A phenylalanine on one of the target's helices anchored the binding site, a largely nonpolar surface that continued onto a neighboring strand and loop. The target was a RelE/ParE family toxin of a type II toxin-antitoxin system from a Verrucomicrobiota bacterium, and the binder was an 83-residue helical miniprotein. All structures and outcomes described here were computed predictions, and none was tested experimentally.

Target sequence: MPEYIRQVVRERRFEYELRGLIAEAIAADQFVEAAEFLIARDPLIGSQTEDPRVWAMPMALVEGAQVVLYYTFDENTVWFLSITRISNEQ

Starting binder sequence: DEERRERERREAREAFKAALREVKPLVRRFMGDGDLSDEEIEELRRRIVEIFGKHGGFSALGEQFAQVDDPEFFLRKARVLAQ

Predicted structure:
């Protein structure tokens, strides 16, 4: 039994952006499960953005593409706010 | 088909639980004695990736550990596994 796990709320914007990044439903579910496992257990795992209430968690898609998951949290809840791909430009 | 998707989700959850059961004592052993050397960090990374790969290819969580990133960030992620 986990000692302390916050509930996770996935905002509509996050859901929309996730579907654009991971089209296959099972793969998207597995990615979200990994994100929830890491962030809900320890939301200090990420880094604060310029907005002190918004945190950023770098994550990897299965094929290695990198994304950033933006979230906020309080004592009981983590809100997944948005998720964007990191563009690499040379 | 919807029934196949549901079966695949159940199998993924079972593989995830099995991987966690194996990885938790590994991480606790590596991190129990204080600071890890760079070599120990890389060995822990390889072992974690191997375990997640062995349990049915649940690669979403394993991928979070396979990437070479800041050692402090890797250890924060590994610490969550041991909880």
């Amino acid at each position: 039994m986990p000692e302390y796990i916050r509930q996770v709320v996935r905002e509509r914007r996050f859901e929309y952006e996730l579907r654009g990044l991971i089209a296959e439903a099972i793969a998207a579910d597995q990615f979200v499960e990994a994100a929830e496992f890491l962030i809900a257990r320890d939301p200090l795992i990420g880094s604060q953005t310029e907005d002190p209430r918004v945190w950023a968690m770098p994550m990897a898609l299965v094929e290695g593409a990198q994304v950033v998951l933006y979230y906020t949290f309080d004592e009981n809840t983590v809100w997944f706010l948005s998720i964007t791909r990191i563009s690499n430009e040379q | 088909d919807e029934e196949r998707r549901e079966r695949e989700r159940r199998e993924a959850r079972e593989a995830f639980k099995a991987a966690l059961r194996e990885v938790k004592p590994l991480v606790r052993r590596f991190m129990g004695d204080g600071d890890l050397s760079d070599e120990e960090i890389e060995e822990l990374r390889r072992r974690i990736v191997e375990i997640f790969g062995k349990h049915g290819g649940f690669s979403a969580l394993g991928e979070q550990f396979a990437q070479v990133d800041d050692p402090e960030f890797f250890l924060r992620k590994a610490r969550v596994l041991a909880q």

In the starting model, binder Phe16, Leu20, Leu61, Val80 and Leu81 surrounded that phenylalanine, target Phe37. The binder's third and fourth helices also covered the target strand from Met57 to Val62 and the loop residue Ile45. Each trial was compared with the parent sequence, meaning the best design up to that point.

## Trial 1

When glutamate 63 to alanine, glutamine 64 to threonine and phenylalanine 73 to histidine were engineered into the binder, the target was predicted to find it a far looser partner. In the parent, these residues lay along the target strand: Glu63 against Ala60 and Val62, Gln64 against Met59 and the Ala60 backbone, and Phe73 against Met57 and Pro58. The variant could not be placed reliably, so no single substitution could be blamed. All three were discarded.

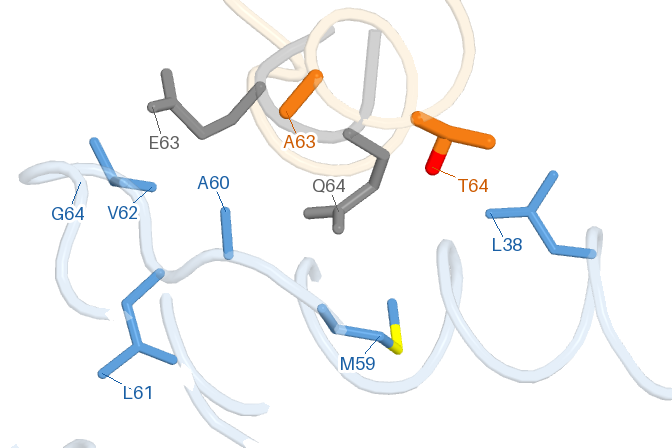
Glutamine 64 to threonine and glutamate 63 to alanine, overlaid on the parent pose near target Met59, Ala60 and Val62, with old side chains gray, new ones orange and target residues blue. The close-ups each come from a single predicted structure, whose polar contacts are dashed; some don't hold up in repeat predictions, and the text doesn't count them.

## Trial 2

The predicted effect of lysine 77 to methionine was improved target engagement. The lysine had rested against target Ile45 and Met57, whereas the methionine reached Leu38 and Ile45. Binder Phe73 also gained contact with Ile45, while Gln64 lost target Leu38. An uncharged, flexible chain probably suited this greasy patch better than one ending in a charge. The variant became the parent sequence.

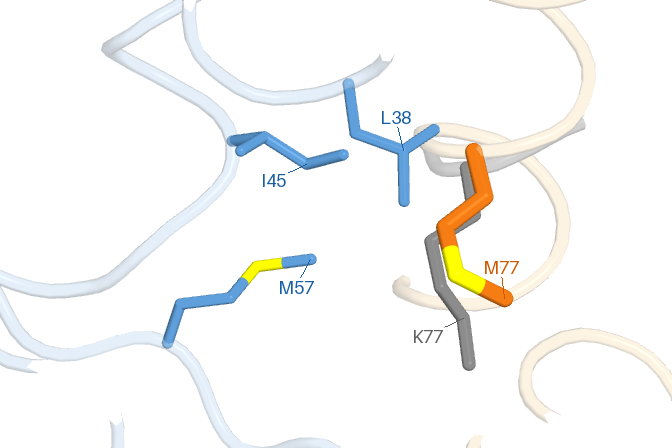
Lysine 77 to methionine, with target Leu38, Ile45 and Met57.

## Trial 3

The variant combining glutamate 63 to phenylalanine, valine 80 to tyrosine and leucine 81 to threonine was expected to bind far less tightly than the parent sequence. Binder Val80 had fitted against target Phe37, Leu38 and Arg41, Leu81 against Phe37, and Glu63 against Val62. No dependable binding arrangement emerged for the variant, which was dropped. Crowding by tyrosine and the loss of leucine's nonpolar surface were plausible causes.

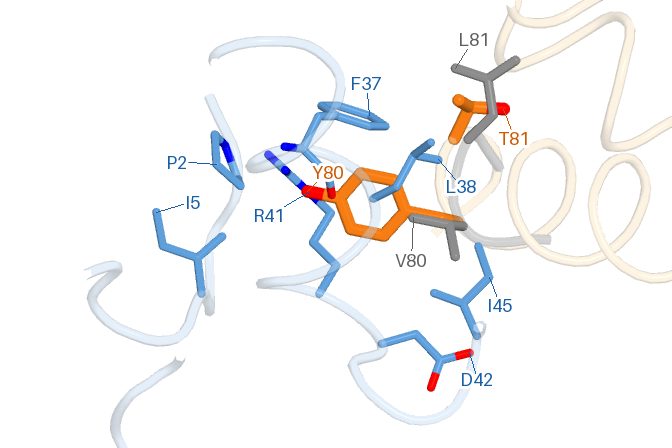
Valine 80 to tyrosine and leucine 81 to threonine, overlaid on the parent pose near target Phe37, Leu38 and Arg41.

## Trial 4

Together, phenylalanine 16 to arginine and glutamine 64 to leucine weakened the modelled interaction. The arginine formed a salt bridge with target Glu33 but gave up the phenylalanine's contact with Phe37. The leucine still touched target Met59, but its side chain could not hydrogen-bond to the Ala60 backbone. Binder Leu61 also slipped off Phe37. The salt bridge apparently did not repay these losses, and neither substitution was kept.

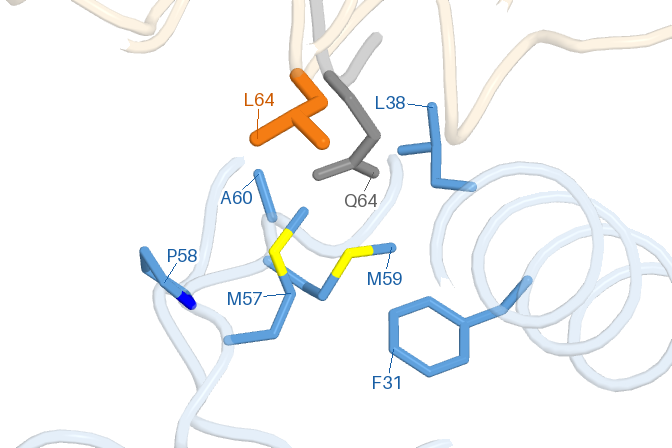
Glutamine 64 to leucine, with target Leu38, Met59 and Ala60.

## Trial 5

Taken alone, valine 68 to isoleucine was predicted to loosen binding. This binder loop position had made no lasting contact, and the longer side chain only grazed target Pro58 and Gln66. The contacts did not explain the decline, and valine was retained.

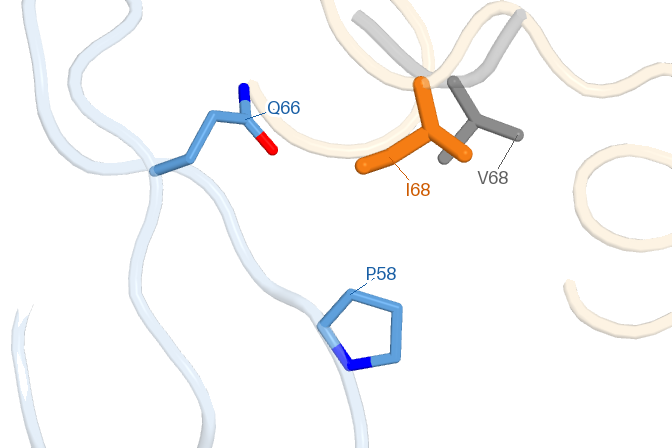
Valine 68 to isoleucine, with target Pro58 and Gln66.

## Trial 6

With phenylalanine 73 to tryptophan in the binder, the target was predicted to find it a looser partner. Both rings lay against target Met57 and Pro58, but the tryptophan touched Gly46 in place of Ile45. The larger ring may have fitted less well, trading a nonpolar side chain for a residue with none. The parent sequence stood.

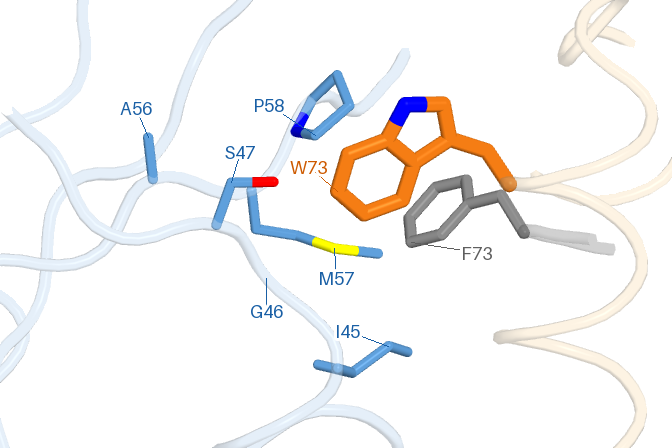
Phenylalanine 73 to tryptophan, with target Ile45, Gly46, Met57 and Pro58.

## Trial 7

The computed effect of leucine 20 to aspartate with arginine 76 to asparagine was greatly reduced engagement. Binder Leu20 had covered part of target Phe37, a contact that the short, charged aspartate did not maintain. Binder Arg76 had hydrogen-bonded to the backbone of target Ile45, which asparagine only brushed. Either loss could have mattered, and the pair was rejected.

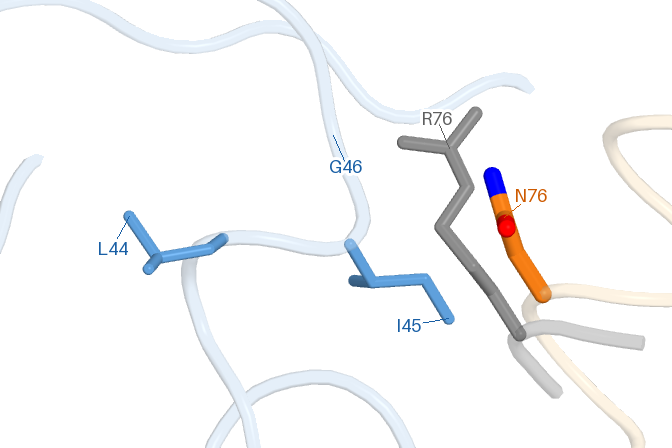
Arginine 76 to asparagine, with target Leu44, Ile45 and Gly46.

## Trial 8

The variant carrying leucine 61 to proline, glutamate 63 to glutamine and phenylalanine 73 to isoleucine was expected to bind much less tightly. Binder Leu61 had spanned target Ala34, Phe37 and Leu38, whereas proline, which also tends to disrupt helices, reached only Ala34. The isoleucine made marginal contact with target Ile45 and Met57 and lost Pro58. New hydrogen bonds from the glutamine to the backbone of target Leu61 and Val62 apparently could not compensate. None was carried forward.

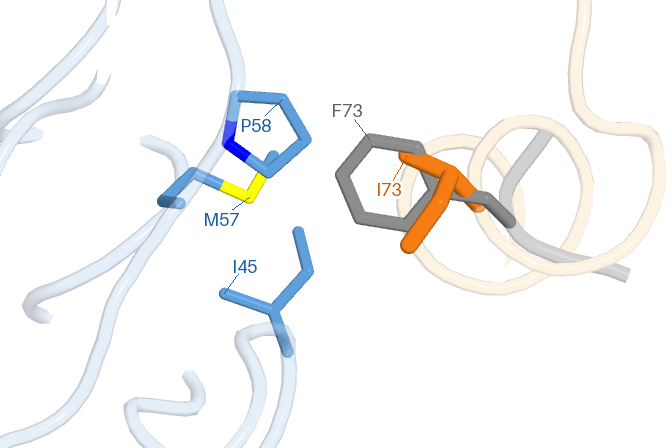
Phenylalanine 73 to isoleucine, with target Ile45, Met57 and Pro58.

## Trial 9

Alanine 60 to phenylalanine strengthened the predicted interaction. The alanine had touched only target Gln30, but the ring extended to Ile22, Ala27, Phe31 and Leu61 as well. It appeared to fill a hydrophobic pocket that a methyl group had left vacant. Binder Arg9 and Ala12 also gained contacts with target Ile26 and Gln30, respectively. The variant became the parent sequence.

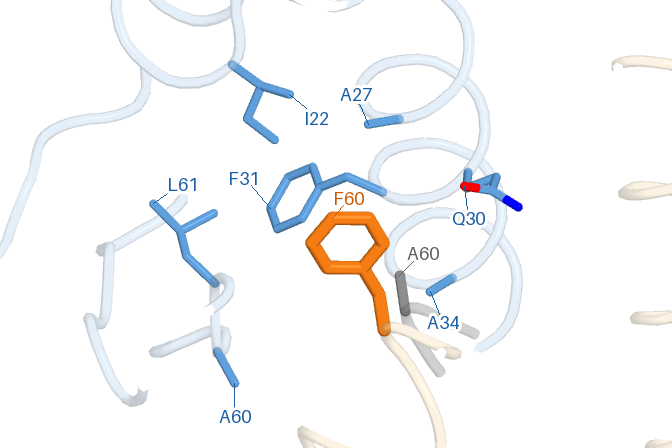
Alanine 60 to phenylalanine, with target Ile22, Ala27, Gln30, Phe31 and Leu61.

## Trial 10

Taken together, proline 25 to valine, aspartate 38 to proline and glutamine 64 to threonine were predicted to loosen binding greatly. Binder positions 25 and 38 had no persistent target contact before or after. The threonine preserved contact with target Met59 and the hydrogen bond to the Ala60 backbone, losing the one to Pro58. Binder Leu61 left target Phe37, and binder Met77 shifted from Leu38 to Met57. Removing one helical proline and adding another may have distorted the binder, and the set was discarded.

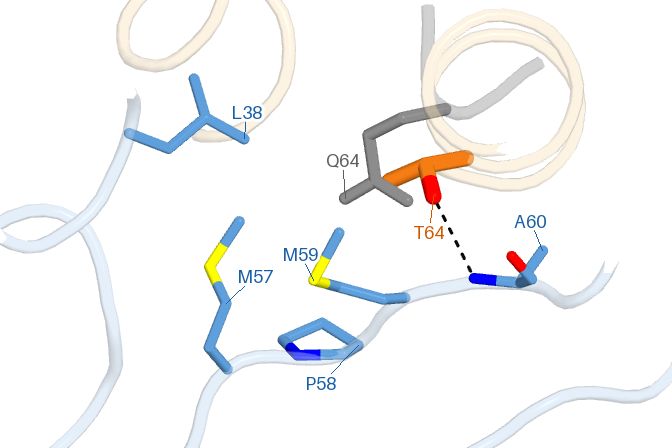
Glutamine 64 to threonine, with target Pro58, Met59 and Ala60.

## Trial 11

When phenylalanine 58 to asparagine, glutamine 64 to threonine and phenylalanine 73 to leucine were introduced, the target was predicted to find the binder a tighter partner. Binder position 58 exchanged contact with target Val62 for packing against Gln30 and a hydrogen bond to its backbone. The threonine behaved as in trial 10, and the leucine kept target Ile45, Met57 and Pro58.

All three entered the parent sequence, with no way to divide the credit. Threonine 64 was evidently tolerable, which pointed to its companions as the likelier problem in trials 1 and 10.

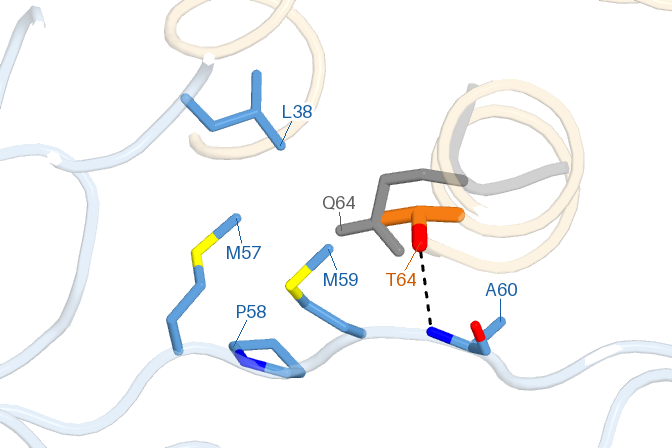
Glutamine 64 to threonine, with target Leu38, Met57, Pro58, Met59 and Ala60.

## Trial 12

The modelled effect of methionine 77 to phenylalanine was reduced engagement. The ring touched the same target residues, Leu38, Ile45 and Met57, but binder Leu73 lost Met57, Phe16 lost Phe37, and Glu63 lost target Ala60. A rigid ring may have displaced neighbors that the pliable methionine accommodated. Methionine was retained.

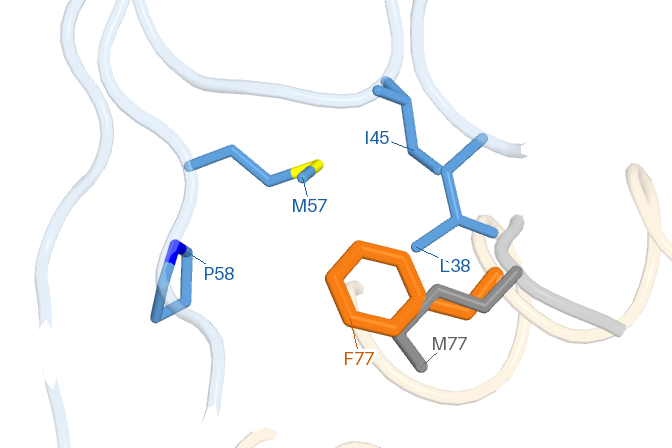
Methionine 77 to phenylalanine, with target Leu38, Ile45 and Met57.

## Trial 13

The glutamate 63 to alanine variant was expected to bind about as well as the parent sequence. The glutamate had touched target Ala60 and hydrogen-bonded to the Gly64 backbone, while alanine only skimmed target Ala60 and Leu61. Those glutamate contacts therefore seemed dispensable, although a new backbone hydrogen bond between binder Gln67 and target Gln66 may have offset their loss. The parent was unchanged.

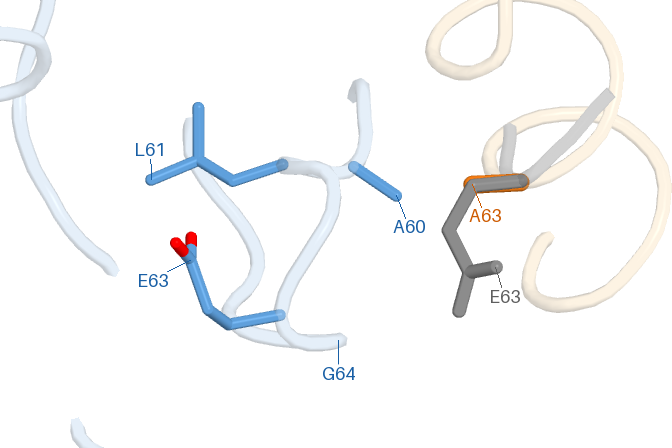
Glutamate 63 to alanine, with target Ala60, Leu61 and Gly64.

## Trial 14

Glutamate 40 to glutamine with lysine 54 to arginine strengthened the computed interaction. Both lay in the binder's second helix, and neither held a target contact before or after. Elsewhere, the backbone of binder Gly57 gained a hydrogen bond to target Gln30, and binder Phe16 lost Phe37. The contacts offered no direct explanation, though an effect on the binder's conformation or charge was possible. Both were carried forward.

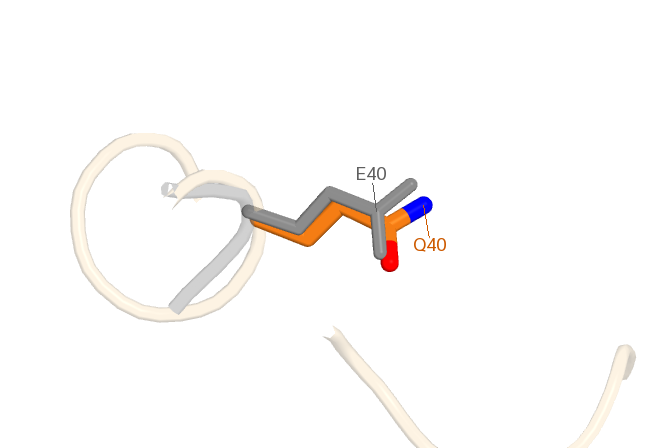
Glutamate 40 to glutamine, with no target residue near enough to be drawn.

## Trial 15

Taken alone, glutamate 63 to aspartate was predicted to leave binding about the same. In this parent the glutamate only skirted the target from Ala60 to Gly64, and the shorter acid lightly touched Ala60 and Leu61. Binder Leu61 lost target Ala34 without evident cost. Position 63 again appeared peripheral, and glutamate stayed.

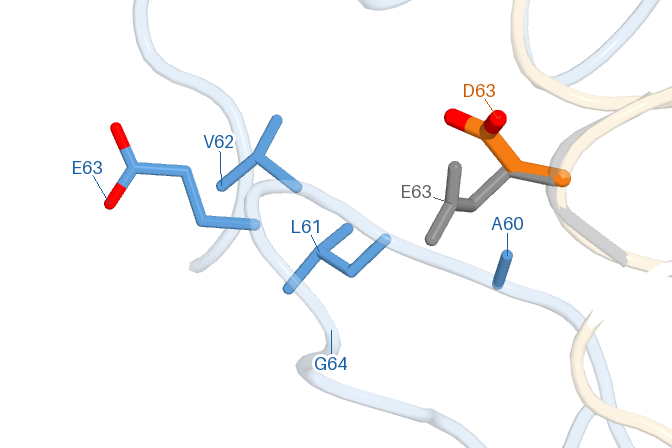
Glutamate 63 to aspartate, with target residues Ala60 to Gly64.

## Trial 16

With arginine 13 to glutamine, phenylalanine 16 to methionine and glutamine 67 to tryptophan, the target was predicted to find the binder a looser partner. The tryptophan added target Pro58, Met59 and Ile86 to the glutamine's contacts with Ala60 and Gln66. However, the other substitutions removed the salt bridge and the packing at target Glu33, and binder Gly57 and Asn58 lost some of their hold on Gln30. Broader contact at one edge apparently did not offset these losses, and the variant was dropped.

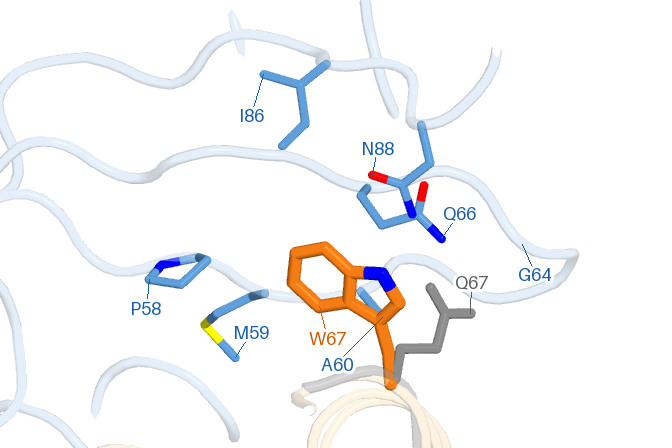
Glutamine 67 to tryptophan, with target Pro58, Met59, Ala60, Gln66 and Ile86.

## Trial 17

The predicted effect of glycine 57 to glutamine, glutamate 63 to histidine and valine 80 to lysine was sharply reduced engagement. Binder positions 57 and 58 both lost their hydrogen bonds to target Gln30, perhaps because the loop needed glycine's flexibility. The lysine still touched target Phe37 and Leu38 but lost Arg41, whose like charge may have repelled it. The histidine settled against target Ala60, Leu61 and Val62, yet the combination was rejected.

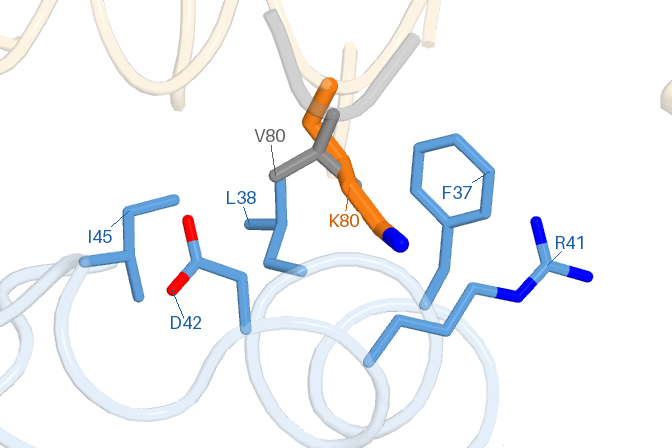
Valine 80 to lysine, with target Phe37, Leu38 and Arg41.

## The resulting design

The best design came from trial 14. It carried Gln40, Arg54, Asn58, Phe60, Thr64, Leu73 and Met77, had a confidently modelled interface, and was predicted to bind far better than the starting binder.

Final binder sequence: DEERRERERREAREAFKAALREVKPLVRRFMGDGDLSDEQIEELRRRIVEIFGRHGGNSFLGETFAQVDDPELFLRMARVLAQ

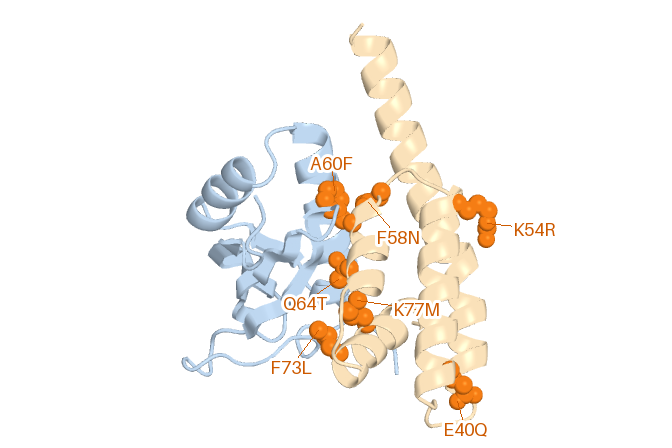
The final complex, with the target pale blue, the binder pale orange and side chains that differ from the start as orange spheres.

## What the predictions favored

The predictions favored nonpolar side chains at binder positions 20, 61, 80 and 81, around target Phe37. The clearest individual gains came from phenylalanine at 60, in the pocket by target Phe31, and methionine at 77, against Leu38 and Ile45. Leucine or phenylalanine served at position 73, beside target Met57 and Pro58.

Polar contacts bordered this core in the preferred model. Binder Thr64 and Arg76 hydrogen-bonded to the backbone of target Ala60 and Ile45, respectively, Gly57 and Asn58 held Gln30, and Arg13 paired with Glu33. Binder position 63 accepted alanine or aspartate with little predicted change.

The models disfavored tryptophan at 73, phenylalanine at 77 and isoleucine at 68. Charged or polar replacements around target Phe37 and new prolines in helices also appeared best avoided, although that evidence came only from combined substitutions.